# Reading an antibody interface with an SRPBCC family protein

The target is an SRPBCC family protein from Bacteroidota, possibly a single domain of it: MKTIKEKISKELDASPDKVWEVISAVGGVDKWFGSMIKSCKVENGKRFCQTADGIDLVEDILEVNHETKTFRFAIPKQDMLPVEDIVEIMVVRDADNGRATVDWSGSFKATEENGKIAKEAFKNLWTMGLEEMENYIQQNL

The starting binder is an antibody Fv: VH: QITLKESGPTLVKPTQTLTLTCTFSGFNFSTSWVTISWIRQPPGKALEWLALISSLGVTDNNPSLKSRLTVTKDTSKNQVVLTMTNMDPVDTATYYCARRRTPKPIDYWGQGTLVTVSS VL: DIQMTQSPSSLSTSVGDRVTITCRASQGISNKLAWYQQKPGKAPKLLIYEASSLQSGVASRFSGSGSGTDFTFTISSLQPEDVATYFCQQSYGYQVTFGQGTKLEIK

In silico complex, binder last:
């Protein structure tokens, strides 16, 4: 078992403040990432989501820092991927022309073989998530 | 009820390309955390895993065959397609598609389709 | 990749006998091992998952044990309907690998 890290960065056609408003709400993931999340609620420092295919997911909220626009959370237990100890971080940065760049990164433990495939799965998931977030902001904010 | 069904030609000539389609019902592949695998079994012989694809487009192929195999998905049709090039009589087998969520075992198999490769 | 070695390759025994089949993994796979039954012309049927857990609707005469690299499948009292090929599958990785299979026949 090794610690494996992955990251994407994507410029969104949206202001940093609007992007951070969506992320820092912590809840509402079902509104901006509806293809993958059917329901989402926040209670007692945890985010409770149900995936579109009916899997229950519990996420520990580790950091919401409005000064650095950093959101950090952990997924201590999950049956979606053959990985352990997932910690994810989303950071909103200023980009040119009033736009935002979002860095979405994570770390997890896996075997080398499972980790190779899981890295690609995370990258594809995060890319889809940021595309849907951008669309949500443009249509609603 | 979850089902998988393989479709495609049952007779292929040597050197031709085989294309098989797996069609699912009872779940939405595009929003699930499952993988679809293609697995074959020559008559009277062991099962051989060929390839997988996830709903997120992650693919992996059996290294001994990887240059011959392509797996794609059409999530709007709830389908996965296997393409296998340069078919040979030794490739005669029953071909299955199967569903799993790692690290769980395969929970649903298609009925299988026999593909015969002969001139 | 994780190779599975299964023995015996075939077995002929009597109704009511105890049947034992083994699988060995080329590396540790925890308890991520499944056992299947396959009858001629049919897709495999899952019997045991996670080494020892009985799939819903499967008869209690089937059982499994083991962890790490060495796994055992048992039929406590062979019935006529149990004539089939049995094989293991590791579920530890994304790739799927199978044992070679054991053909079970009745004398």
């Amino acid at each position: 078992m090794k610690t494996i890290k992955e990251k994407i960065s994507k410029e969104l056609d949206a202001s940093p403040d609007k992007v951070w408003e969506v992320i820092s709400a912590v809840g509402g993931v079902d509104k901006w990432f509806g293809s993958m999340i059917k329901s989402c609620k926040v209670e007692n420092g945890k985010r409770f989501c149900q995936t579109a295919d009916g899997i229950d997911l519990v996420e520990d909220i580790l950091e919401v820092n409005h000064e650095t626009k950093t959101f950090r959370f952990a997924i201590p237990k999950q049956d979606m991927l053959p990985v352990e100890d997932i910690v994810e971080i989303m950071v909103v940065r200023d980009a040119d022309n009033g736009r935002a760049t979002v860095d979405w990164s994570g770390s997890f433990k896996a075997t080398e073989e499972n980790g190779k495939i899981a890295k690609e799965a995370f990258k594809n998931l995060w890319t889809m998530g940021l595309e849907e977030m951008e669309n949500y902001i443009q249509q609603n904010l | 009820q979850i089902t998988l069904k393989e479709s495609g030609p049952t007779l292929v000539k040597p050197t031709q390309t085989l294309t098989l389609t797996c069609t699912f019902s009872g779940f939405n592949f595009s929003t699930s955390w499952v993988t679809i695998s293609w697995i074959r079994q020559p008559p009277g012989k062991a099962l051989e895993w060929l390839a997988l694809i996830s709903s997120l487009g992650v693919t992996d192929n059996n290294p001994s065959l990887k240059s011959r195999l392509t797996v794609t998905k059409d999530t709007s049709k709830n389908q996965v397609v296997l393409t296998m090039t340069n078919m040979d009589p030794v490739d005669t087998a029953t071909y299955y598609c199967a569903r799993r969520r790692t690290p769980k075992p395969i929970d649903y198999w298609g009925q299988g389709t026999l593909v015969t490769v002969s001139s | 990749d994780i190779q599975m070695t299964q023995s015996p390759s075939s077995l002929s025994t009597s109704v009511g006998d105890r049947v034992t089949i083994t699988c060995r993994a080329s590396q540790g796979i925890s308890n991520k091992l499944a056992w299947y039954q396959q009858k001629p012309g049919k897709a495999p049927k899952l019997l045991i998952y996670e080494a020892s857990s009985l799939q819903s609707g499967v008869a209690s005469r089937f059982s499994g044990s083991g962890s790490g690299t060495d796994f055992t499948f048992t039929i406590s009292s062979l019935q006529p309907e149990d004539v089939a090929t049995y094989f293991c599958q590791q579920s530890y990785g994304y790739q799927v690998t199978f044992g070679q299979g054991t053909k079970l026949e009745i004398k």

Binder residues are marked HC (heavy chain) or LC (light chain), and unmarked residues belong to the target. Numbering runs sequentially along each chain, not by an antibody scheme.

The site includes a helical face running from Glu113 to Met128. Beside it lie a hydrophobic patch formed by Met36, Ile55, Met80, Leu81 and Pro82, and the acidic loop residues Asp53 and Asp79.

All structures and binding changes here are computed predictions, not measurements. Each variant is made from the running best and compared with it.

## The heavy-chain loops

Problem 1. In the starting design, HC Gly57 grazes Asn124, and HC Pro103 has no steady target contact. Is HC Gly57Asn + HC Pro103Ala expected to be affinity-enhancing or affinity-reducing?

Solution. It is expected to be strongly enhancing, and this variant becomes the running best. HC Asn57 still only grazes Asn124, and HC Ala103 brushes Pro82. The gains lie elsewhere: HC Thr31 meets Ser35, HC Thr102 meets Leu81, and HC Lys104 meets Asp79. Removing a rigid proline may let CDR-H3 settle closer, but the effects of the two substitutions cannot be separated.

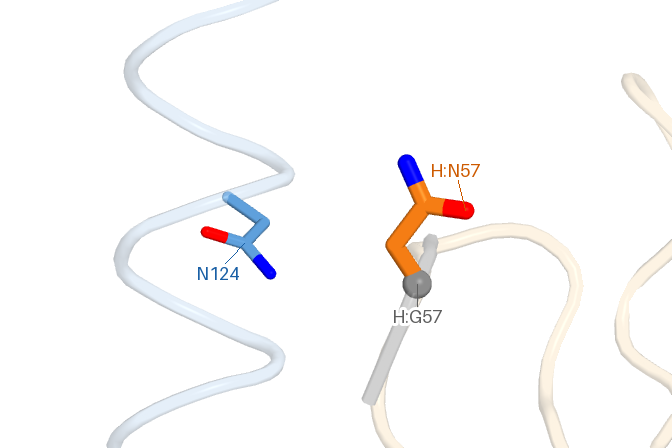
HC Gly57Asn beside Asn124, with the old side chain in gray, the new one in orange and the target in blue. Here and below, any dashes link polar atoms that lie close in one sampled model; the description keeps to bonds found in a majority of the models.

Problem 2. HC Thr31 rests against Ser35. Would you expect HC Thr31Glu to destabilise the binder–target complex?

Solution. Yes, the complex is likely destabilised, so threonine stays. HC Glu31 trades the Ser35 contact for a backbone-to-backbone hydrogen bond with Asp53, against which HC Trp33 now also packs. Meanwhile, HC Leu56 leaves Ala121, and LC Tyr94 loses its backbone hydrogen bond to Asn114. A shift toward the Asp53 loop may loosen the hold on the helix.

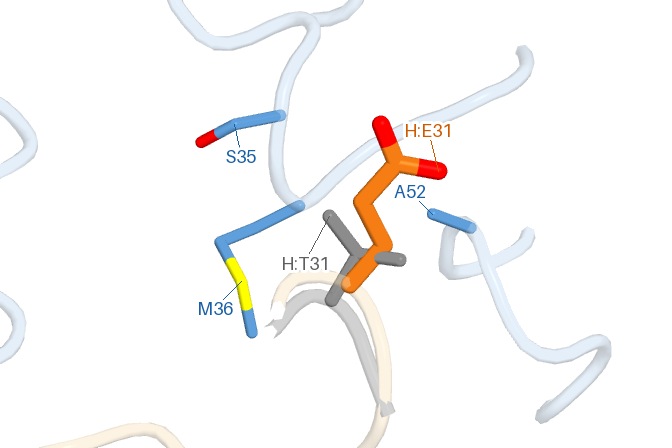
HC Thr31Glu with target residues Ser35, Met36 and Ala52.

## CDR-L3 and CDR-H2 along the helix

Problem 3. LC Tyr92 lies against Thr111. LC Tyr94 contacts Pro82, Ile117 and Ala118 and has a backbone hydrogen bond to Asn114. If LC Tyr92Ser + LC Tyr94Lys were the only difference from the running best, would binding remain the same?

Solution. No, it is predicted to decrease, and both tyrosines stay. The binder adopts a different pose, with LC Ser92 lacking a steady partner and LC Lys94 lying against Asp53. The rings probably help seat CDR-L3, though this pair does not show which matters more.

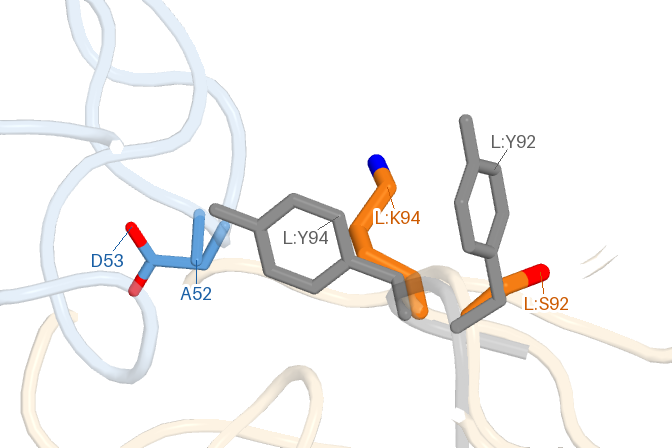
LC Tyr92Ser + LC Tyr94Lys with Ala52 and Asp53, the old binder superimposed on the new pose.

Problem 4. HC Leu56 sits against Ala121 and Leu125, with a backbone hydrogen bond to Asn124. Is HC Leu56Ile expected to enhance or reduce affinity?

Solution. It is expected to reduce affinity sharply, so leucine stays. HC Ile56 keeps Ala121 and the hydrogen bond but touches Met128 instead of Leu125. HC Trp33 loses Leu81 and LC Tyr94 loses Ala118, despite new contacts elsewhere with Asp53 and Asn124. Isoleucine branches closer to the backbone, so shape appears to matter here as well as hydrophobicity.

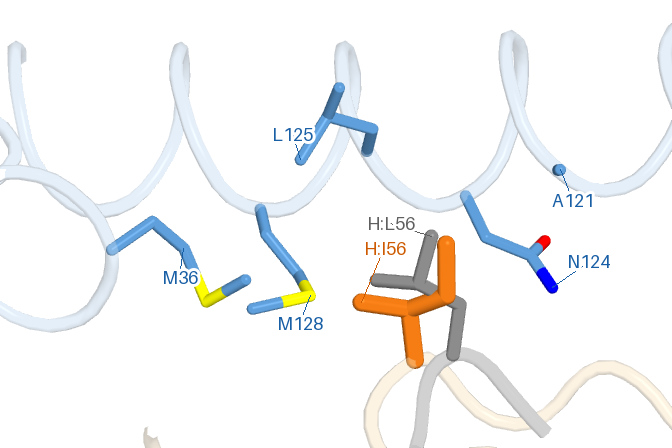
HC Leu56Ile among Met36, Ala121, Asn124, Leu125 and Met128.

Problem 5. LC Tyr94 spans Pro82, Ile117 and Ala118. Would you expect LC Tyr94Met to destabilise the complex?

Solution. Yes, the complex is likely much less stable, and tyrosine is retained. Methionine keeps Pro82, Ile117 and the backbone hydrogen bond to Asn114, losing only Ala118. That hardly explains so large an effect. Perhaps a rigid ring fills the space between loop and helix better than a flexible chain.

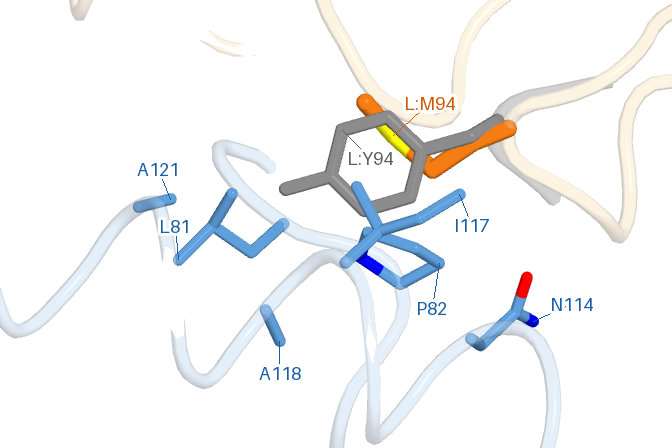
LC Tyr94Met with Leu81, Pro82, Asn114, Ile117, Ala118 and Ala121.

Problem 6. LC Gly93 only skims Pro82 and Asn114. If LC Gly93Leu were the only change, would binding remain the same?

Solution. No, it is predicted to increase, and the substitution joins the running best. LC Leu93 lies against Glu113 and Asn114. Its neighbours also engage Asn114, LC Tyr92 through a backbone hydrogen bond and LC Tyr94 through packing, although HC Thr31 loses Ser35. Leucine plausibly fills vacant space and steadies a loop that glycine leaves flexible.

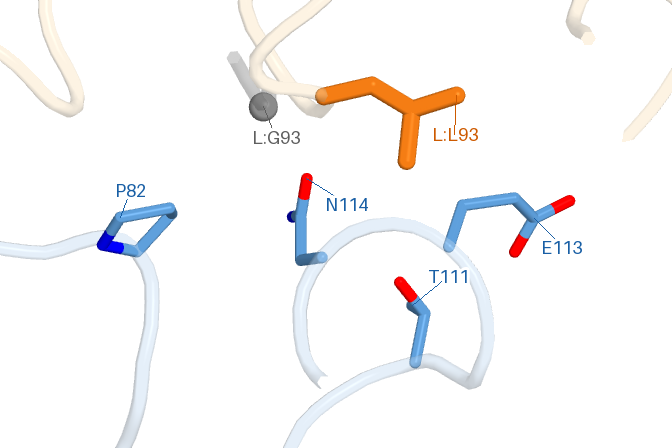
LC Gly93Leu beside Pro82, Thr111, Glu113 and Asn114.

## The rim and the charged residues

Problem 7. HC Ser30 makes glancing contact with Met36, as LC Gln27 does with Glu113. Is HC Ser30Asn + LC Gln27Tyr expected to be affinity-enhancing or affinity-reducing?

Solution. It is expected to be neither, and the pair is not kept. HC Asn30 still just reaches Met36, LC Tyr27 finds no steady partner, and LC Leu93 loses Asn114. Both positions seem too peripheral to matter much.

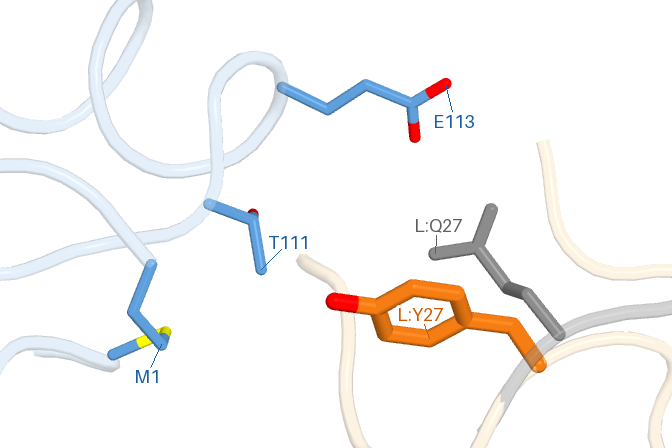
LC Gln27Tyr with target residues Met1, Thr111 and Glu113.

Problem 8. HC Ala103 now rests on Pro82, and LC Leu93 on Glu113 and Asn114. Would you expect HC Ala103Gly + LC Leu93Gln to destabilise the complex?

Solution. No, stability likely stays about the same, and the running best is unchanged. HC Gly103 gives up Pro82, and HC Lys104 no longer packs against Asp79. LC Gln93 keeps both of leucine's partners and adds a hydrogen bond to Glu113. A gain may offset a loss, or both substitutions may be nearly neutral.

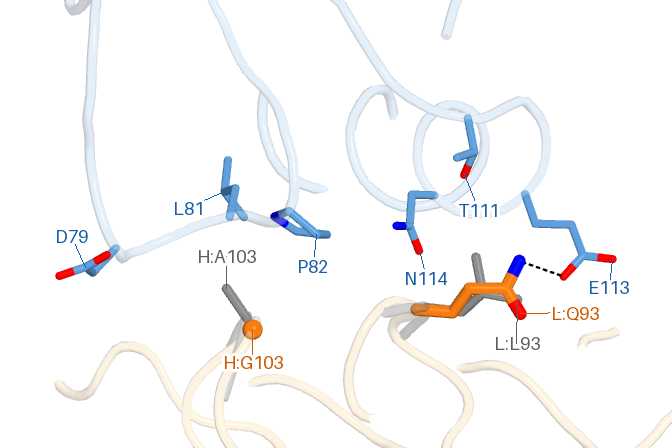
HC Ala103Gly + LC Leu93Gln with Asp79, Leu81, Pro82, Thr111, Glu113 and Asn114.

Problem 9. HC Leu56 contacts Ala121 and Leu125, and LC Tyr92 contacts Thr111. Each also has a backbone hydrogen bond to the helix. If HC Leu56Glu + LC Tyr92Glu were the only difference, would binding remain the same?

Solution. No, it is predicted to fall steeply, and the variant is set aside. The binder cannot be placed reliably, so there are no new contacts to interpret. A carboxylate would be costly to bury against Ala121 and Leu125, and added negative charge may suit this acidic site poorly. Either substitution could be responsible.

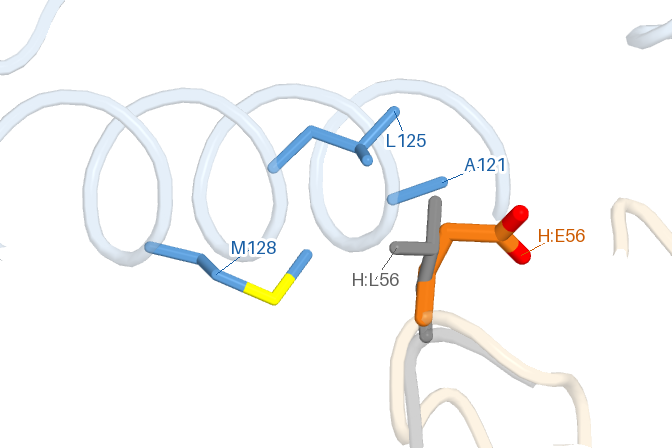
HC Leu56Glu with Ala121, Leu125 and Met128.

Problem 10. HC Lys104 forms a salt bridge with Asp79, while LC Gln95 brushes Glu113 and Ile117. Is HC Lys104Tyr + LC Gln95Phe expected to enhance or reduce affinity?

Solution. It is expected to reduce affinity greatly, and neither substitution is kept. HC Tyr104 touches Asp79 but cannot pair with its charge. LC Phe95 has no steady contact, and both LC Leu93 and LC Tyr94 lose their packing against Asn114. The cost may come from the missing salt bridge, a disturbed CDR-L3 or both.

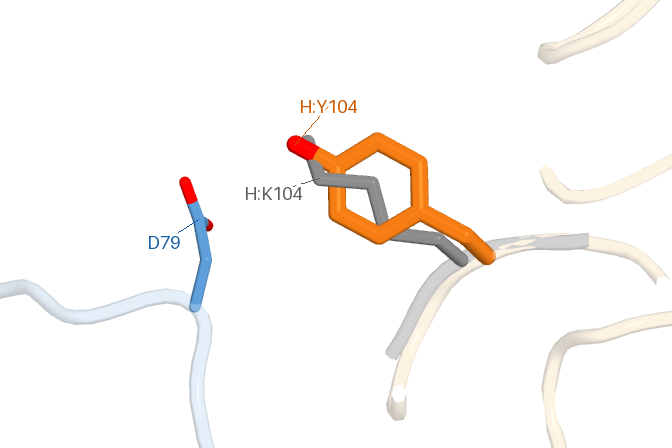
HC Lys104Tyr beside Asp79.

Problem 11. HC Arg101 touches Ile55 and holds Asp53 through a salt bridge and a hydrogen bond to its backbone. LC Leu93 contacts Glu113 and Asn114. Would you expect HC Arg101Leu + LC Leu93Gln to destabilise the complex?

Solution. Yes, the complex is likely destabilised, so the running best stands. HC Leu101 keeps only Ile55, while LC Gln93 again hydrogen-bonds to Glu113. HC Thr102 loses Pro82, though contacts with Ser35 and Asp79 appear elsewhere. Because LC Leu93Gln also belongs to the neutral pair in Problem 8, losing the bonds to Asp53 is the likelier cause, but neither substitution is tested alone.

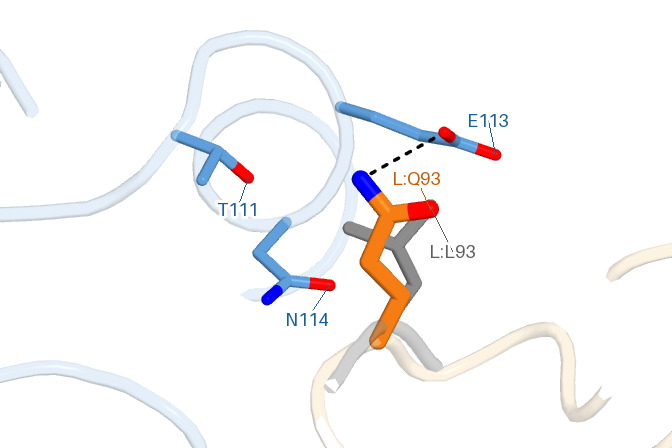
LC Leu93Gln with Thr111, Glu113 and Asn114.

## CDR-H1 and the hydrophobic patch

Problem 12. HC Trp33 nestles among Met36, Thr51, Ile55, Met80, Leu81 and Leu125, with a backbone hydrogen bond to Asp53. If HC Trp33Phe were the only difference, would binding remain the same?

Solution. Yes, it is predicted to remain about the same, and the running best is unchanged. Phenylalanine keeps the hydrogen bond and every partner except Leu81. HC Thr31 gains Ser35 and Met36, while HC Lys104 loses its packing against Asp79. The smaller aromatic ring appears sufficient for this patch.

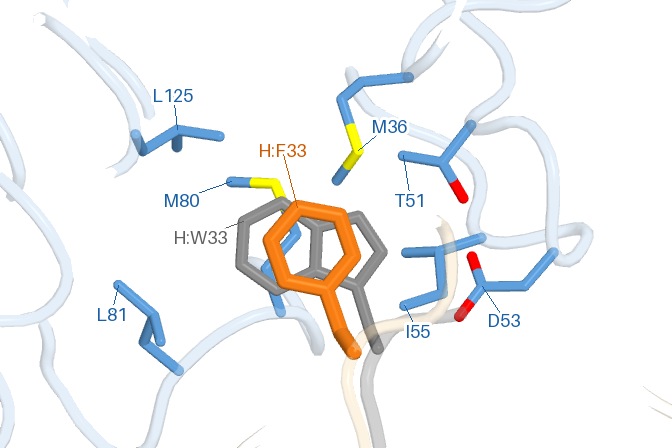
HC Trp33Phe among Met36, Thr51, Asp53, Ile55, Met80, Leu81 and Leu125.

Problem 13. HC Trp33 occupies that same patch, whereas HC Ile36 has no steady target contact. Is HC Trp33Phe + HC Ile36Leu expected to be affinity-enhancing or affinity-reducing?

Solution. It is expected to be enhancing, and both substitutions enter the running best. The contact changes match those of HC Trp33Phe alone, and HC Leu36 has no steady partner on the target. The comparison points to HC Ile36Leu, at least alongside phenylalanine, but the contacts do not explain why. It may improve packing within the antibody.

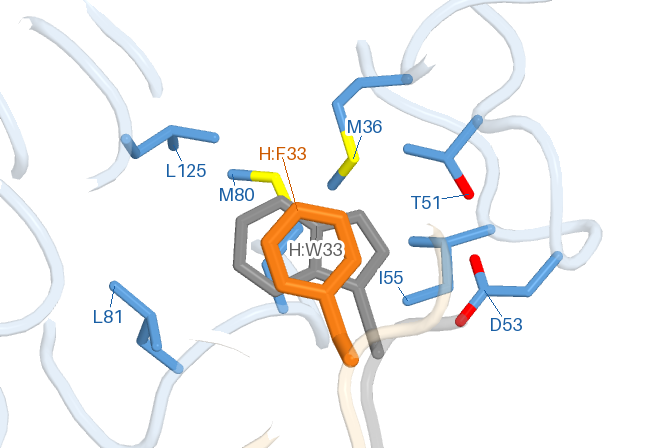
HC Trp33Phe in the paired variant, with Met36, Thr51, Asp53, Ile55, Met80, Leu81 and Leu125.

## The helix around Ile117 and Glu120

Problem 14. HC Asn57 grazes Asn124. LC Tyr94 contacts Pro82, Asn114 and Ile117. Would you expect HC Asn57Asp + LC Tyr94Thr to destabilise the complex?

Solution. Yes, the complex is likely destabilised severely, and the pair is dropped. LC Thr94 keeps Ile117 and adds a hydrogen bond to Asn114, but no longer packs against Pro82 or Asn114. HC Asp57 brings a negative charge near Glu120. Either could hurt, and a cost for losing the ring would agree with the lysine and methionine variants at LC position 94.

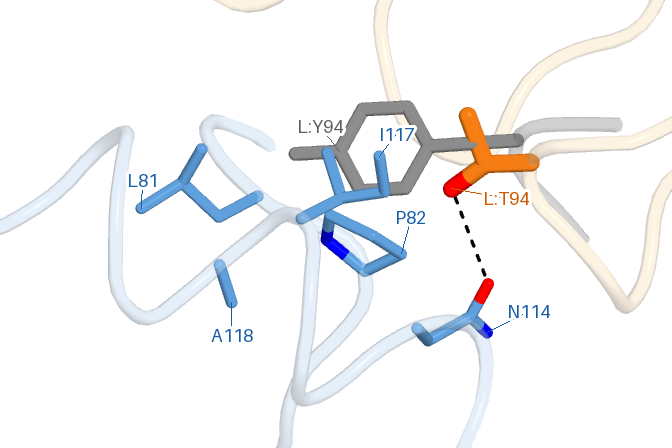
LC Tyr94Thr with Leu81, Pro82, Asn114, Ile117 and Ala118.

Problem 15. HC Val58 fits against Ile117, Glu120 and Ala121. If HC Val58Tyr were the only difference, would binding remain the same?

Solution. No, it is predicted to decrease greatly, so valine stays. HC Tyr58 keeps Ile117 and Glu120 but loses Ala121. HC Leu56 also parts from Leu125, and HC Asp60 from Ile117. The bulky ring probably props CDR-H2 away from the helix.

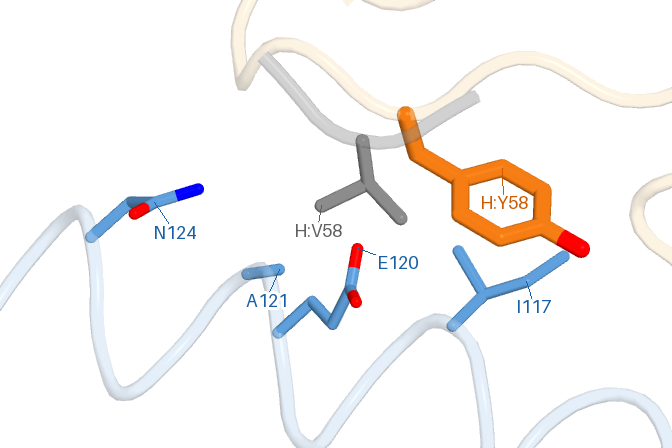
HC Val58Tyr beside Ile117, Glu120, Ala121 and Asn124.

## The whole interface

The best design overall is variant 13, which is predicted to bind far better than the start. It carries HC Trp33Phe + HC Ile36Leu + HC Gly57Asn + HC Pro103Ala + LC Gly93Leu.

Its sequence is: VH: QITLKESGPTLVKPTQTLTLTCTFSGFNFSTSFVTLSWIRQPPGKALEWLALISSLNVTDNNPSLKSRLTVTKDTSKNQVVLTMTNMDPVDTATYYCARRRTAKPIDYWGQGTLVTVSS VL: DIQMTQSPSSLSTSVGDRVTITCRASQGISNKLAWYQQKPGKAPKLLIYEASSLQSGVASRFSGSGSGTDFTFTISSLQPEDVATYFCQQSYLYQVTFGQGTKLEIK

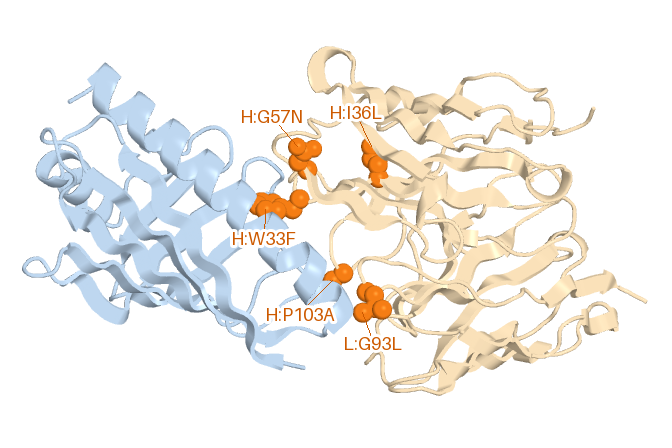
The final complex, with the target in pale blue, the binder in pale orange and the side chains that differ from the start as orange spheres.

Along the helix, the predictions favor closely fitted hydrophobic side chains: HC Leu56 against Ala121 and Leu125, and the compact HC Val58 against Ile117 and Ala121. In CDR-L3, they favor the ring of LC Tyr94 between Pro82 and Ile117, and leucine over glycine at LC position 93, where glutamine may also serve. LC Tyr92 adds a contact with Thr111.

Across the neighbouring patch, they favor an aromatic ring at HC position 33, either tryptophan or phenylalanine, with HC Thr102 lying along Met80 to Pro82. HC Leu36 appears to help indirectly. Paired variants suggest, less firmly, keeping HC Asn57 and HC Ala103, along with the positive charges of HC Arg101 and HC Lys104 near the acidic loops.

The predictions disfavor isoleucine at HC position 56, a bulky ring at HC position 58 and removal of the ring at LC position 94. Every variant that adds an acidic residue is also predicted to bind less well, so extra negative charge deserves caution at this site.